Biochemist: A phenylalanine sits beside two aspartates in a loop of our target, the transcription elongation factor GreAB from Bacteroidota. The binder is a nanobody, numbered sequentially.

Target: MIDIKKLDEDLTALVKAKIALSKLTYADNDYDKIEEELHDLEDDFQENYGEYLEEALADVHDEFCPDNDVLLPIAYLADEYVVTEDTIDVAPGHGVLVEADDFASSKVTLALAPKPTRIVLQAGNDHKEVVWKAS

Starting nanobody: QVQLQESGGGLVQPGGSLRLSCAASGRTFDILRKSWFRQAPGKEREFVAVAFRTGGFKFYADSVQGRFTVSRDDAKNTVYLQMNSLKPEDTAVYYCAIRTRRGSSSSYRYWGQGTQVTVSA

Predicted complex (target, then binder):
């Protein structure tokens, strides 16, 4: 039984922590503390939501990229997000690279994003689709 | 077992239109995507279009974008390809393909027999 609102809040916190760490360098006094906090958040997130999200990712892989292994959900946190107003979007071209034979050789990526908790597929430069949303 | 039957091919002049159909029969529940491929003589089979179940998402090869439209009628287990503004370069055997939910490692994509499309003056 998954609290969808709590999931979205926890994913938001996780993504914000990832963004915060990306703005720091090794030389910053707080770098090690923030990195440790991020890993703790990732561990908790995987423990609390991993089974639910693994099933969602398996369904997405079956439809869009069935020949690719399904990874742990935390692997689908993109390395860059675009924050606009009250939204968090996956940065263009970021996410787990997958091989999908029905996309005319376009680069295809999958990523997890909050607000709302969803899986985003990107194909080439022009296609971005929400292919799953938590419910 | 899923069986696929394409129809609607034929001879057409450049600039003309054709509508291909592909009917699926047999065990057809859980079809996740319906796609079209084509193969010209002496060339490798190439992707043309796909209609995914999720969100009505559709994707096209660059060579047909804006001229071809894929659609699906899940109640009839049928996928269509509307081909407009046809060019001699579109001459090929057109195949439909479907994918069902993962459960068999040997074949999770089924292919039709193909239908010939010829575009010539």
């Amino acid at each position: 039984m998954i609290d969808i609102k709590k999931l979205d809040e926890d994913l938001t916190a996780l993504v914000k922590a990832k963004i915060a760490l990306s703005k720091l360098t090794y030389a910053d006094n707080d770098y090690d503390k923030i990195e440790e906090e991020l890993h703790d958040l990732e561990d908790d997130f995987q423990e609390n939501y991993g089974e639910y999200l693994e099933e969602a990712l398996a369904d997405v892989h079956d439809e869009f990229c069935p020949d690719n292994d399904v990874l742990l959900p935390i692997a689908y946190l993109a390395d860059e997000y675009v924050v606009t107003e009250d939204t968090i979007d996956v940065a263009p071209g970021h996410g787990v690279l997958v091989e999908a034979d029905d996309f005319a050789s376009s680069k295809v990526t999958l990523a997890l994003a909050p607000k709302p908790t969803r899986i985003v597929l990107q194909a080439g430069n022009d296609h971005k689709e929400v292919v799953w949303k938590a419910s | 077992q899923v069986q696929l039957q394409e129809s609607g091919g034929g001879l057409v002049q450049p600039g003309g239109s054709l509508r291909l159909s592909c009917a699926a029969s047999g065990r057809t529940f859980d079809i996740l995507r319906k796609s079209w491929f084509r193969q010209a003589p002496g060339k490798e089979r190439e992707f043309v279009a796909v209609a995914f179940r999720t969100g009505g998402f559709k994707f096209y090869a660059d060579s047909v974008q804006g001229r071809f439209t894929v659609s699906r009628d899940d109640a009839k287990n049928t996928v269509y390809l509307q081909m407009n503004s046809l060019k001699p370069e579109d001459t090929a055997v057109y195949y439909c393909a479907i994918r069902t939910r993962r459960g068999s490692s040997s074949s999770y994509r089924y292919w039709g027999q193909g239908t010939q499309v010829t575009v010539s003056a």

Structural biologist: Every structure and outcome here is a model's prediction, unverified by measurement. Each design changes the incumbent, the best nanobody so far.

Biochemist: Is binding preserved, improved or reduced by Phe59Thr with Arg102Trp?

Structural biologist: Reduced, by prediction. In the incumbent, CDR2's Phe59 lies against target Phe103 and His127, and CDR3's Arg102 against target Asp62. The variant has no reliable pose. Threonine may be too small to replace the ring, but either change could be responsible.

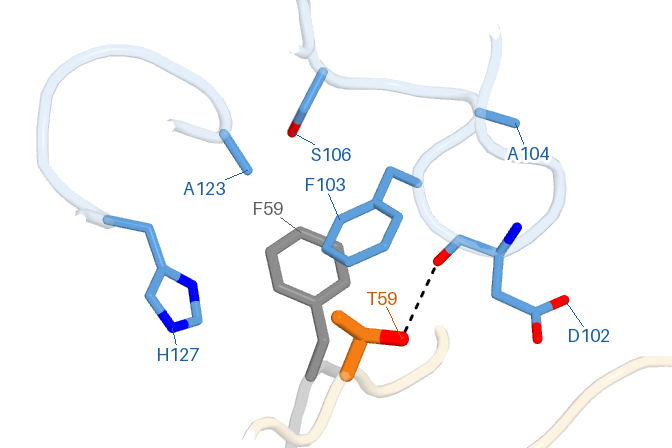
Phe59Thr near target Phe103 and His127, with the old side chain gray, the new one orange and target residues blue. The close-ups each come from a single predicted structure, whose polar contacts are dashed; a bond that most other predictions lack is treated as absent in the text.

Biochemist: Rank Phe57Trp with Tyr108Trp against the incumbent.

Structural biologist: The incumbent is predicted to bind more strongly. Its Phe57, in CDR2, touches target Phe64, Phe103 and Glu129, while CDR3's Tyr108 has no lasting contact. The model cannot place the variant confidently; perhaps tryptophan crowds position 57.

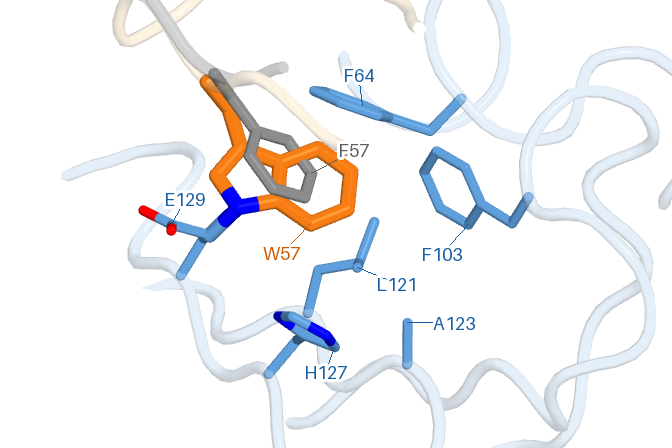
Phe57Trp near target Phe64, Phe103 and Glu129.

Biochemist: Is Leu32Gln with Phe52Tyr better, worse or the same?

Structural biologist: Far worse, computationally. CDR1's Leu32 rests on target Asp62 and Glu63, and CDR2's Phe52 on target Glu63, Phe64 and Phe103. Both changes add polarity to nonpolar side chains, which may explain why no dependable pose emerges.

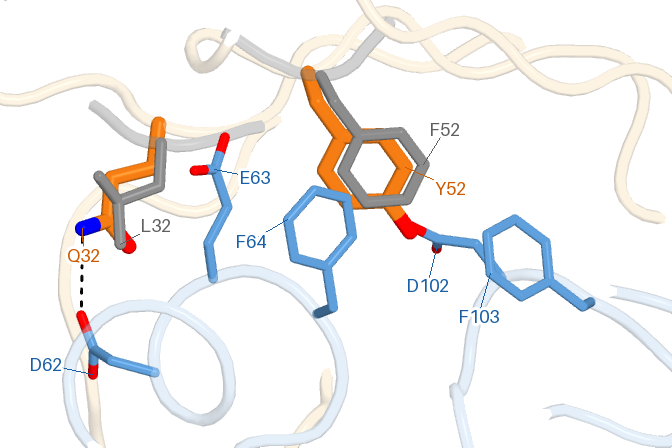
Phe52Tyr and Leu32Gln near target Asp62, Glu63, Phe64 and Phe103.

Biochemist: What happens to binding with Arg53Lys and Ser106Arg?

Structural biologist: It is predicted to improve, making this the incumbent. CDR2's position 53 hydrogen-bonds to target Glu63 through its backbone, which lysine does too. CDR3's position 106 has no steady contact before or after, though the binder's Phe57 now reaches target Leu121. The contacts don't really explain the gain.

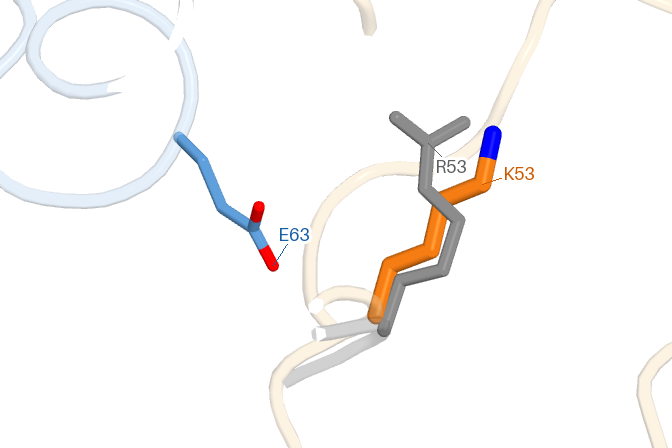
Arg53Lys beside target Glu63.

Biochemist: Which binds more strongly, the incumbent or Phe57Asp with Arg102Lys?

Structural biologist: The incumbent, by a wide predicted margin. Its Arg102 makes no stable contact, but Phe57 covers target Phe64, Phe103, Leu121 and Glu129. Aspartate would put negative charge beside greasy residues and a glutamate, a plausible reason the variant finds no convincing pose.

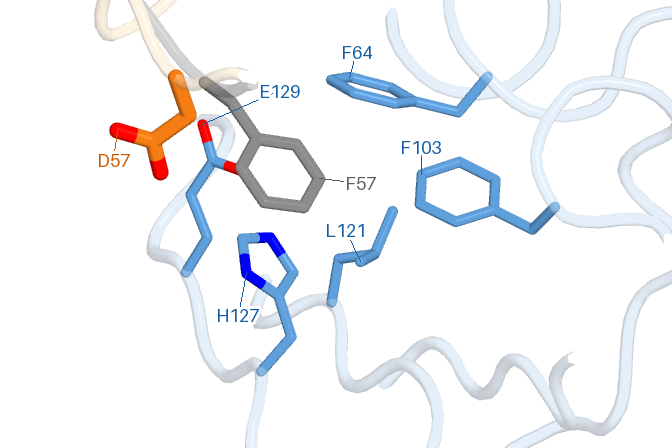
Phe57Asp near target Phe64, Phe103, Leu121 and Glu129.

Biochemist: Is Ser35Lys with Phe52Tyr better, worse or the same?

Structural biologist: Far worse in the model, with no trustworthy pose. The binder's Ser35 hydrogen-bonds to target Asp102; lysine has a suitable charge but may be too long. Tyrosine again adds a hydroxyl beside the target's phenylalanines. I can't separate the effects.

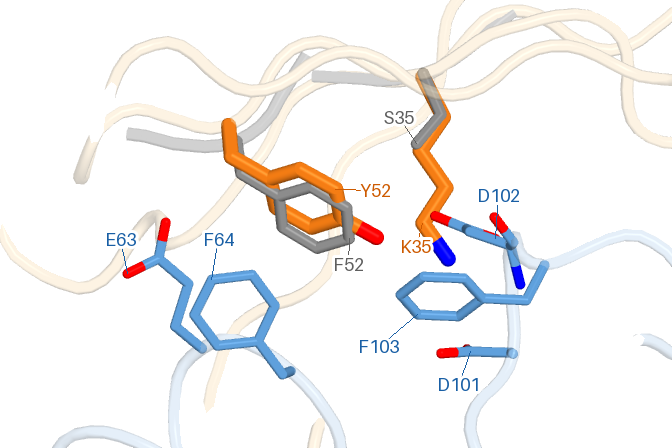
Phe52Tyr and Ser35Lys near target Phe64, Asp102 and Phe103, with the variant laid onto the earlier design's pose.

Biochemist: Do Phe59Leu and Arg102Tyr preserve, improve or reduce binding?

Structural biologist: They sharply reduce predicted binding, leaving the pose uncertain. The incumbent's Arg102 has no steady partner, whereas Phe59 meets target Phe103 and His127. Those rings may prefer a flat aromatic neighbour, though both designs replacing Phe59 also alter position 102.

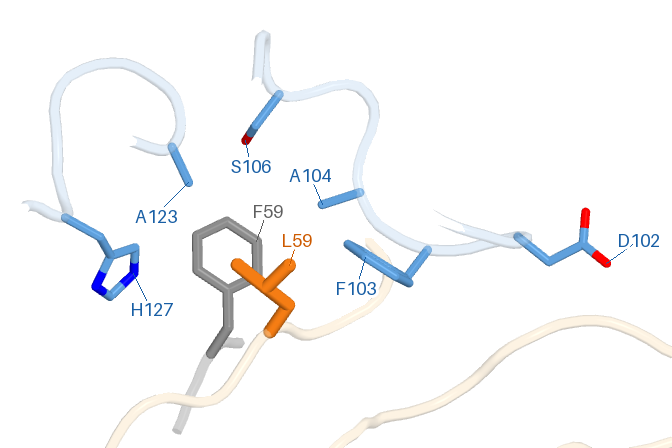
Phe59Leu near target Phe103 and His127.

Biochemist: Rank Phe52Tyr with Phe57Leu against the incumbent.

Structural biologist: The incumbent is expected to be stronger. Tyr52 keeps the old ring's partners, while Leu57 holds target Phe64 and Glu129 but loses Phe103 and Leu121. The binder's Val50 picks up target Phe103, and its framework Phe47 leaves target Ala104. Either the hydroxyl or the reduced packing could be costly.

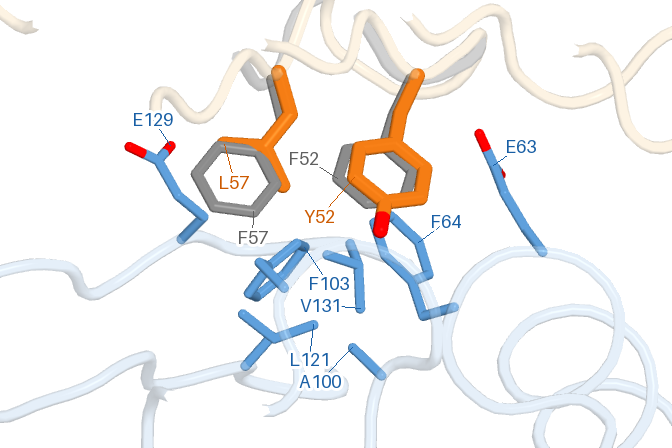
Phe57Leu and Phe52Tyr near target Glu63, Phe64, Phe103 and Glu129.

Biochemist: And Gly55Asn with Phe57Leu: better, worse or the same?

Structural biologist: Better, by prediction, so both carry forward. CDR2's Gly55 has no regular contact, but asparagine's amide hydrogen-bonds to the backbone of target Val130, in a strand. Leu57 packs as in the previous design. The binder's Phe47 trades target Ala104 for Phe103, and its Ser35 and Val50 release target Asp102. Leucine is evidently tolerated, which casts suspicion on Tyr52, and the new bond may supply the gain.

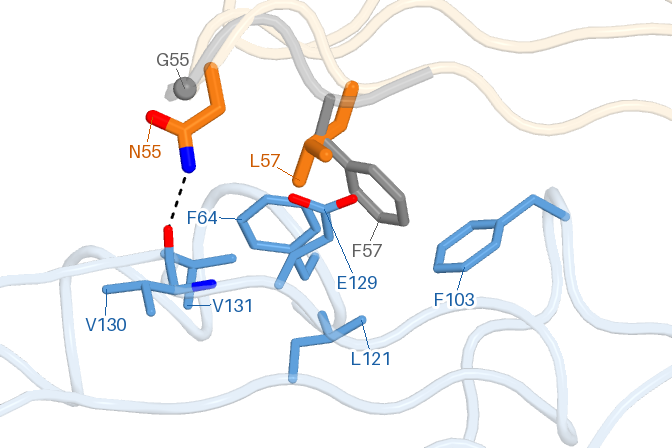
Phe57Leu and Gly55Asn near target Phe64, Glu129 and Val130.

Biochemist: How does binding respond to Gly103Asp with Ser107Val?

Structural biologist: The model expects a large drop and offers no firm pose. Neither CDR3 residue steadily touches the target in the incumbent, so lost contacts don't explain it. Replacing glycine may restrict the loop, or the acidic target may repel aspartate.

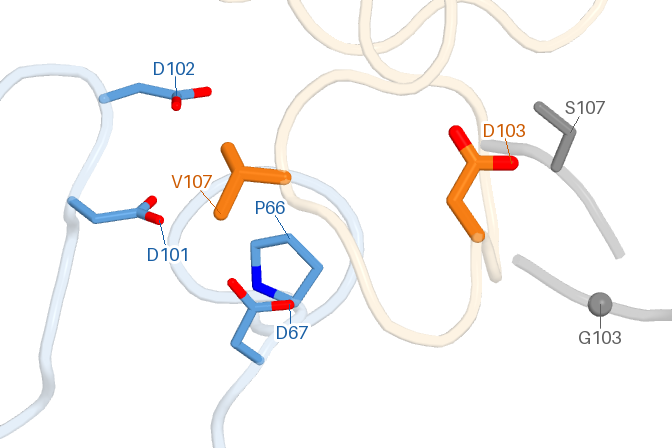
Ser107Val and Gly103Asp near target Pro66, Asp67 and Asp101, with the variant laid onto the earlier design's pose.

Biochemist: Which is stronger, Tyr108Gln with Arg109Asp, or the incumbent?

Structural biologist: Neither; their predicted binding is about equal, and the incumbent stays. CDR3 gives up Tyr108's hydrogen bond to target Asp67 and Arg109's salt bridge to target Asp102, and neither replacement engages. Other contacts shuffle: the binder's Val50 and Phe52 meet target Asp102, and Arg99 replaces Arg33 on target Glu63's backbone. That may compensate.

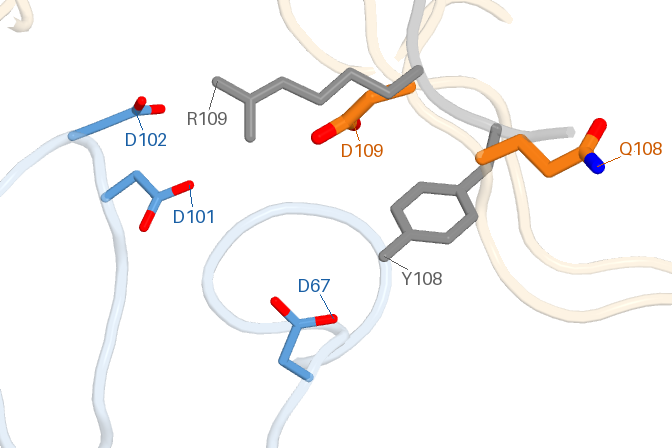
Arg109Asp and Tyr108Gln near target Asp67, Asp101 and Asp102.

Biochemist: Is Arg102Asp with Arg109Asp better, worse or the same?

Structural biologist: Worse, as modelled. In this incumbent, Arg102 hydrogen-bonds to target Pro66's backbone. That bond and Arg109's salt bridge vanish, neither aspartate finds a partner, and the binder's Arg99 loses its bridge to target Asp101. Reversing both charges probably makes CDR3 less suited to this acidic surface.

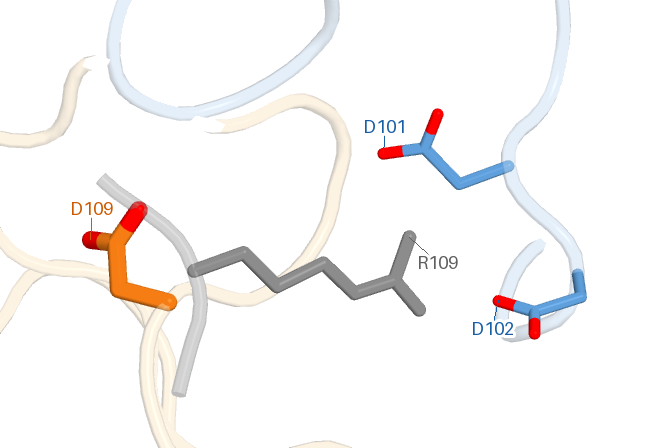
Arg109Asp near target Asp101 and Asp102.

Biochemist: Is binding preserved, improved or reduced by Ser107Val with Arg109Asp?

Structural biologist: Greatly improved, in the prediction, and this becomes the incumbent. Unlike the serine, Val107 nestles against target Pro66 and Asp101, offering proline's ring a nonpolar partner. Asp109 again forfeits the salt bridge. The binder's Arg99 moves from target Asp101 to Asp62, and its Arg33 now rests on target Phe103. Valine looks the likelier contributor, which would implicate Gly103Asp earlier, but neither change here appears alone.

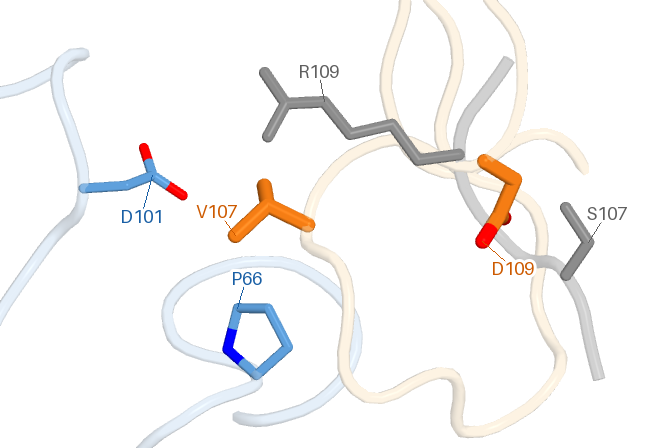
Ser107Val and Arg109Asp near target Pro66 and Asp101, with the old binder laid onto the new pose.

Biochemist: Rank Arg99Glu with Arg102Tyr against the incumbent.

Structural biologist: The incumbent is computed to bind far more strongly. CDR3's Arg99 bonds to target Asp62's side chain and backbone and lies on Pro66; glutamate only grazes that area. Position 102 loses a faint touch on target Asp62, and the binder's Arg33 lets go of target Asp101 and Phe103. Charge repulsion is the likely cause.

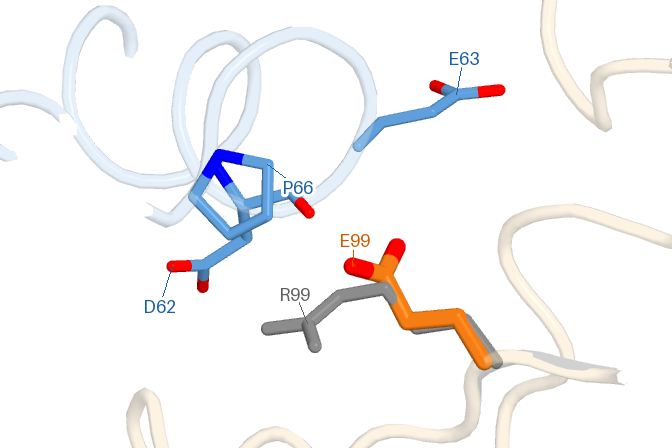
Arg99Glu near target Asp62, Glu63 and Pro66.

Biochemist: Is Arg33Gln with Arg101Lys better, worse or the same?

Structural biologist: Predicted to be far worse. CDR1's Arg33 hydrogen-bonds to the backbone of target Glu63 and Phe64, pairs with Asp101 and leans on Phe103. Shorter, neutral glutamine keeps only hydrogen bonds to Glu63 and Asp101. In CDR3, Lys101 pairs with target Asp62 instead of Asp59, while Arg99 loses its bridge to Asp62. Arginine's reach and broad charged tip seem to matter.

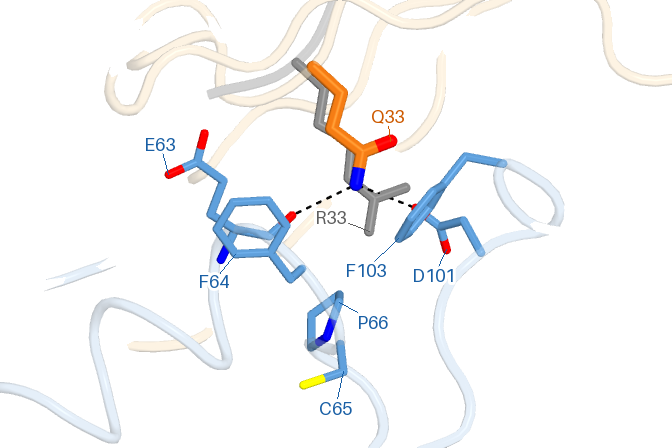
Arg33Gln near target Glu63, Phe64, Asp101 and Phe103.

Biochemist: What do Lys53His and Thr54Trp do to binding?

Structural biologist: They greatly reduce it in the model, and no credible pose remains. Both incumbent residues hydrogen-bond to target Glu63 through their backbones. Thr54 also bonds to it through its hydroxyl and fits against target Phe64 and Val131. Tryptophan lacks that hydroxyl and is probably too bulky, though histidine may contribute.

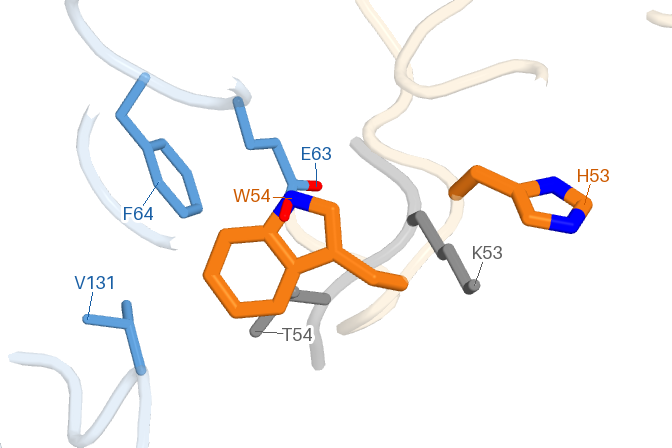
Thr54Trp and Lys53His near target Glu63, Phe64 and Val131, with the variant laid onto the earlier design's pose.

Biochemist: Which design is best overall?

Structural biologist: The one carrying Arg53Lys, Gly55Asn, Phe57Leu, Ser106Arg, Ser107Val and Arg109Asp. It has a confidently modelled interface and is predicted to bind far better than the start.

Final nanobody: QVQLQESGGGLVQPGGSLRLSCAASGRTFDILRKSWFRQAPGKEREFVAVAFKTNGLKFYADSVQGRFTVSRDDAKNTVYLQMNSLKPEDTAVYYCAIRTRRGSSRVYDYWGQGTQVTVSA

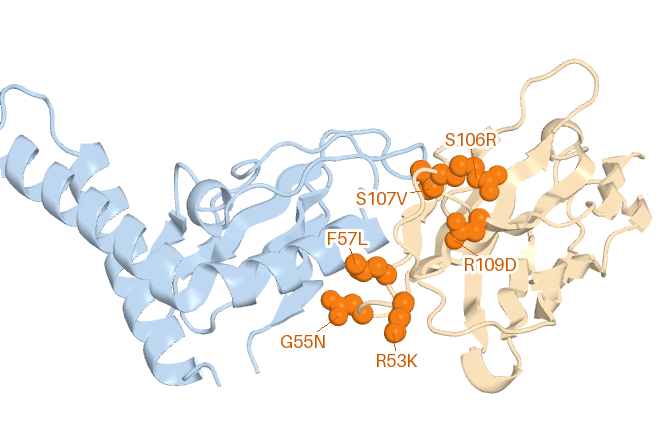
The whole final complex, with the target pale blue, the binder pale orange and side chains that differ from the start as orange spheres.

Biochemist: So what does this target want from a binder?

Structural biologist: The predictions favor nonpolar packing amid complementary charge. Binder Phe47, Val50, Phe52, Leu57 and Phe59 cover the patch around target Phe64 and Phe103, while Leu32 rests on the helix. Arginines at binder positions 33, 99 and 101 pair with target Asp101, Asp62 and Asp59. The binder's backbone at 53 and 54, with threonine's hydroxyl, holds target Glu63. At the edges, asparagine at 55 suits target Val130's backbone, and valine at 107 suits target Pro66.

With the caution that changes come in pairs, the predictions argue against tyrosine at binder position 52, tryptophan at 54 or 57, smaller residues at 59, replacing Arg33 or Arg102, and acids at 57, 99 or 103. Not every salt bridge is needed, though: the best design does without Arg109's.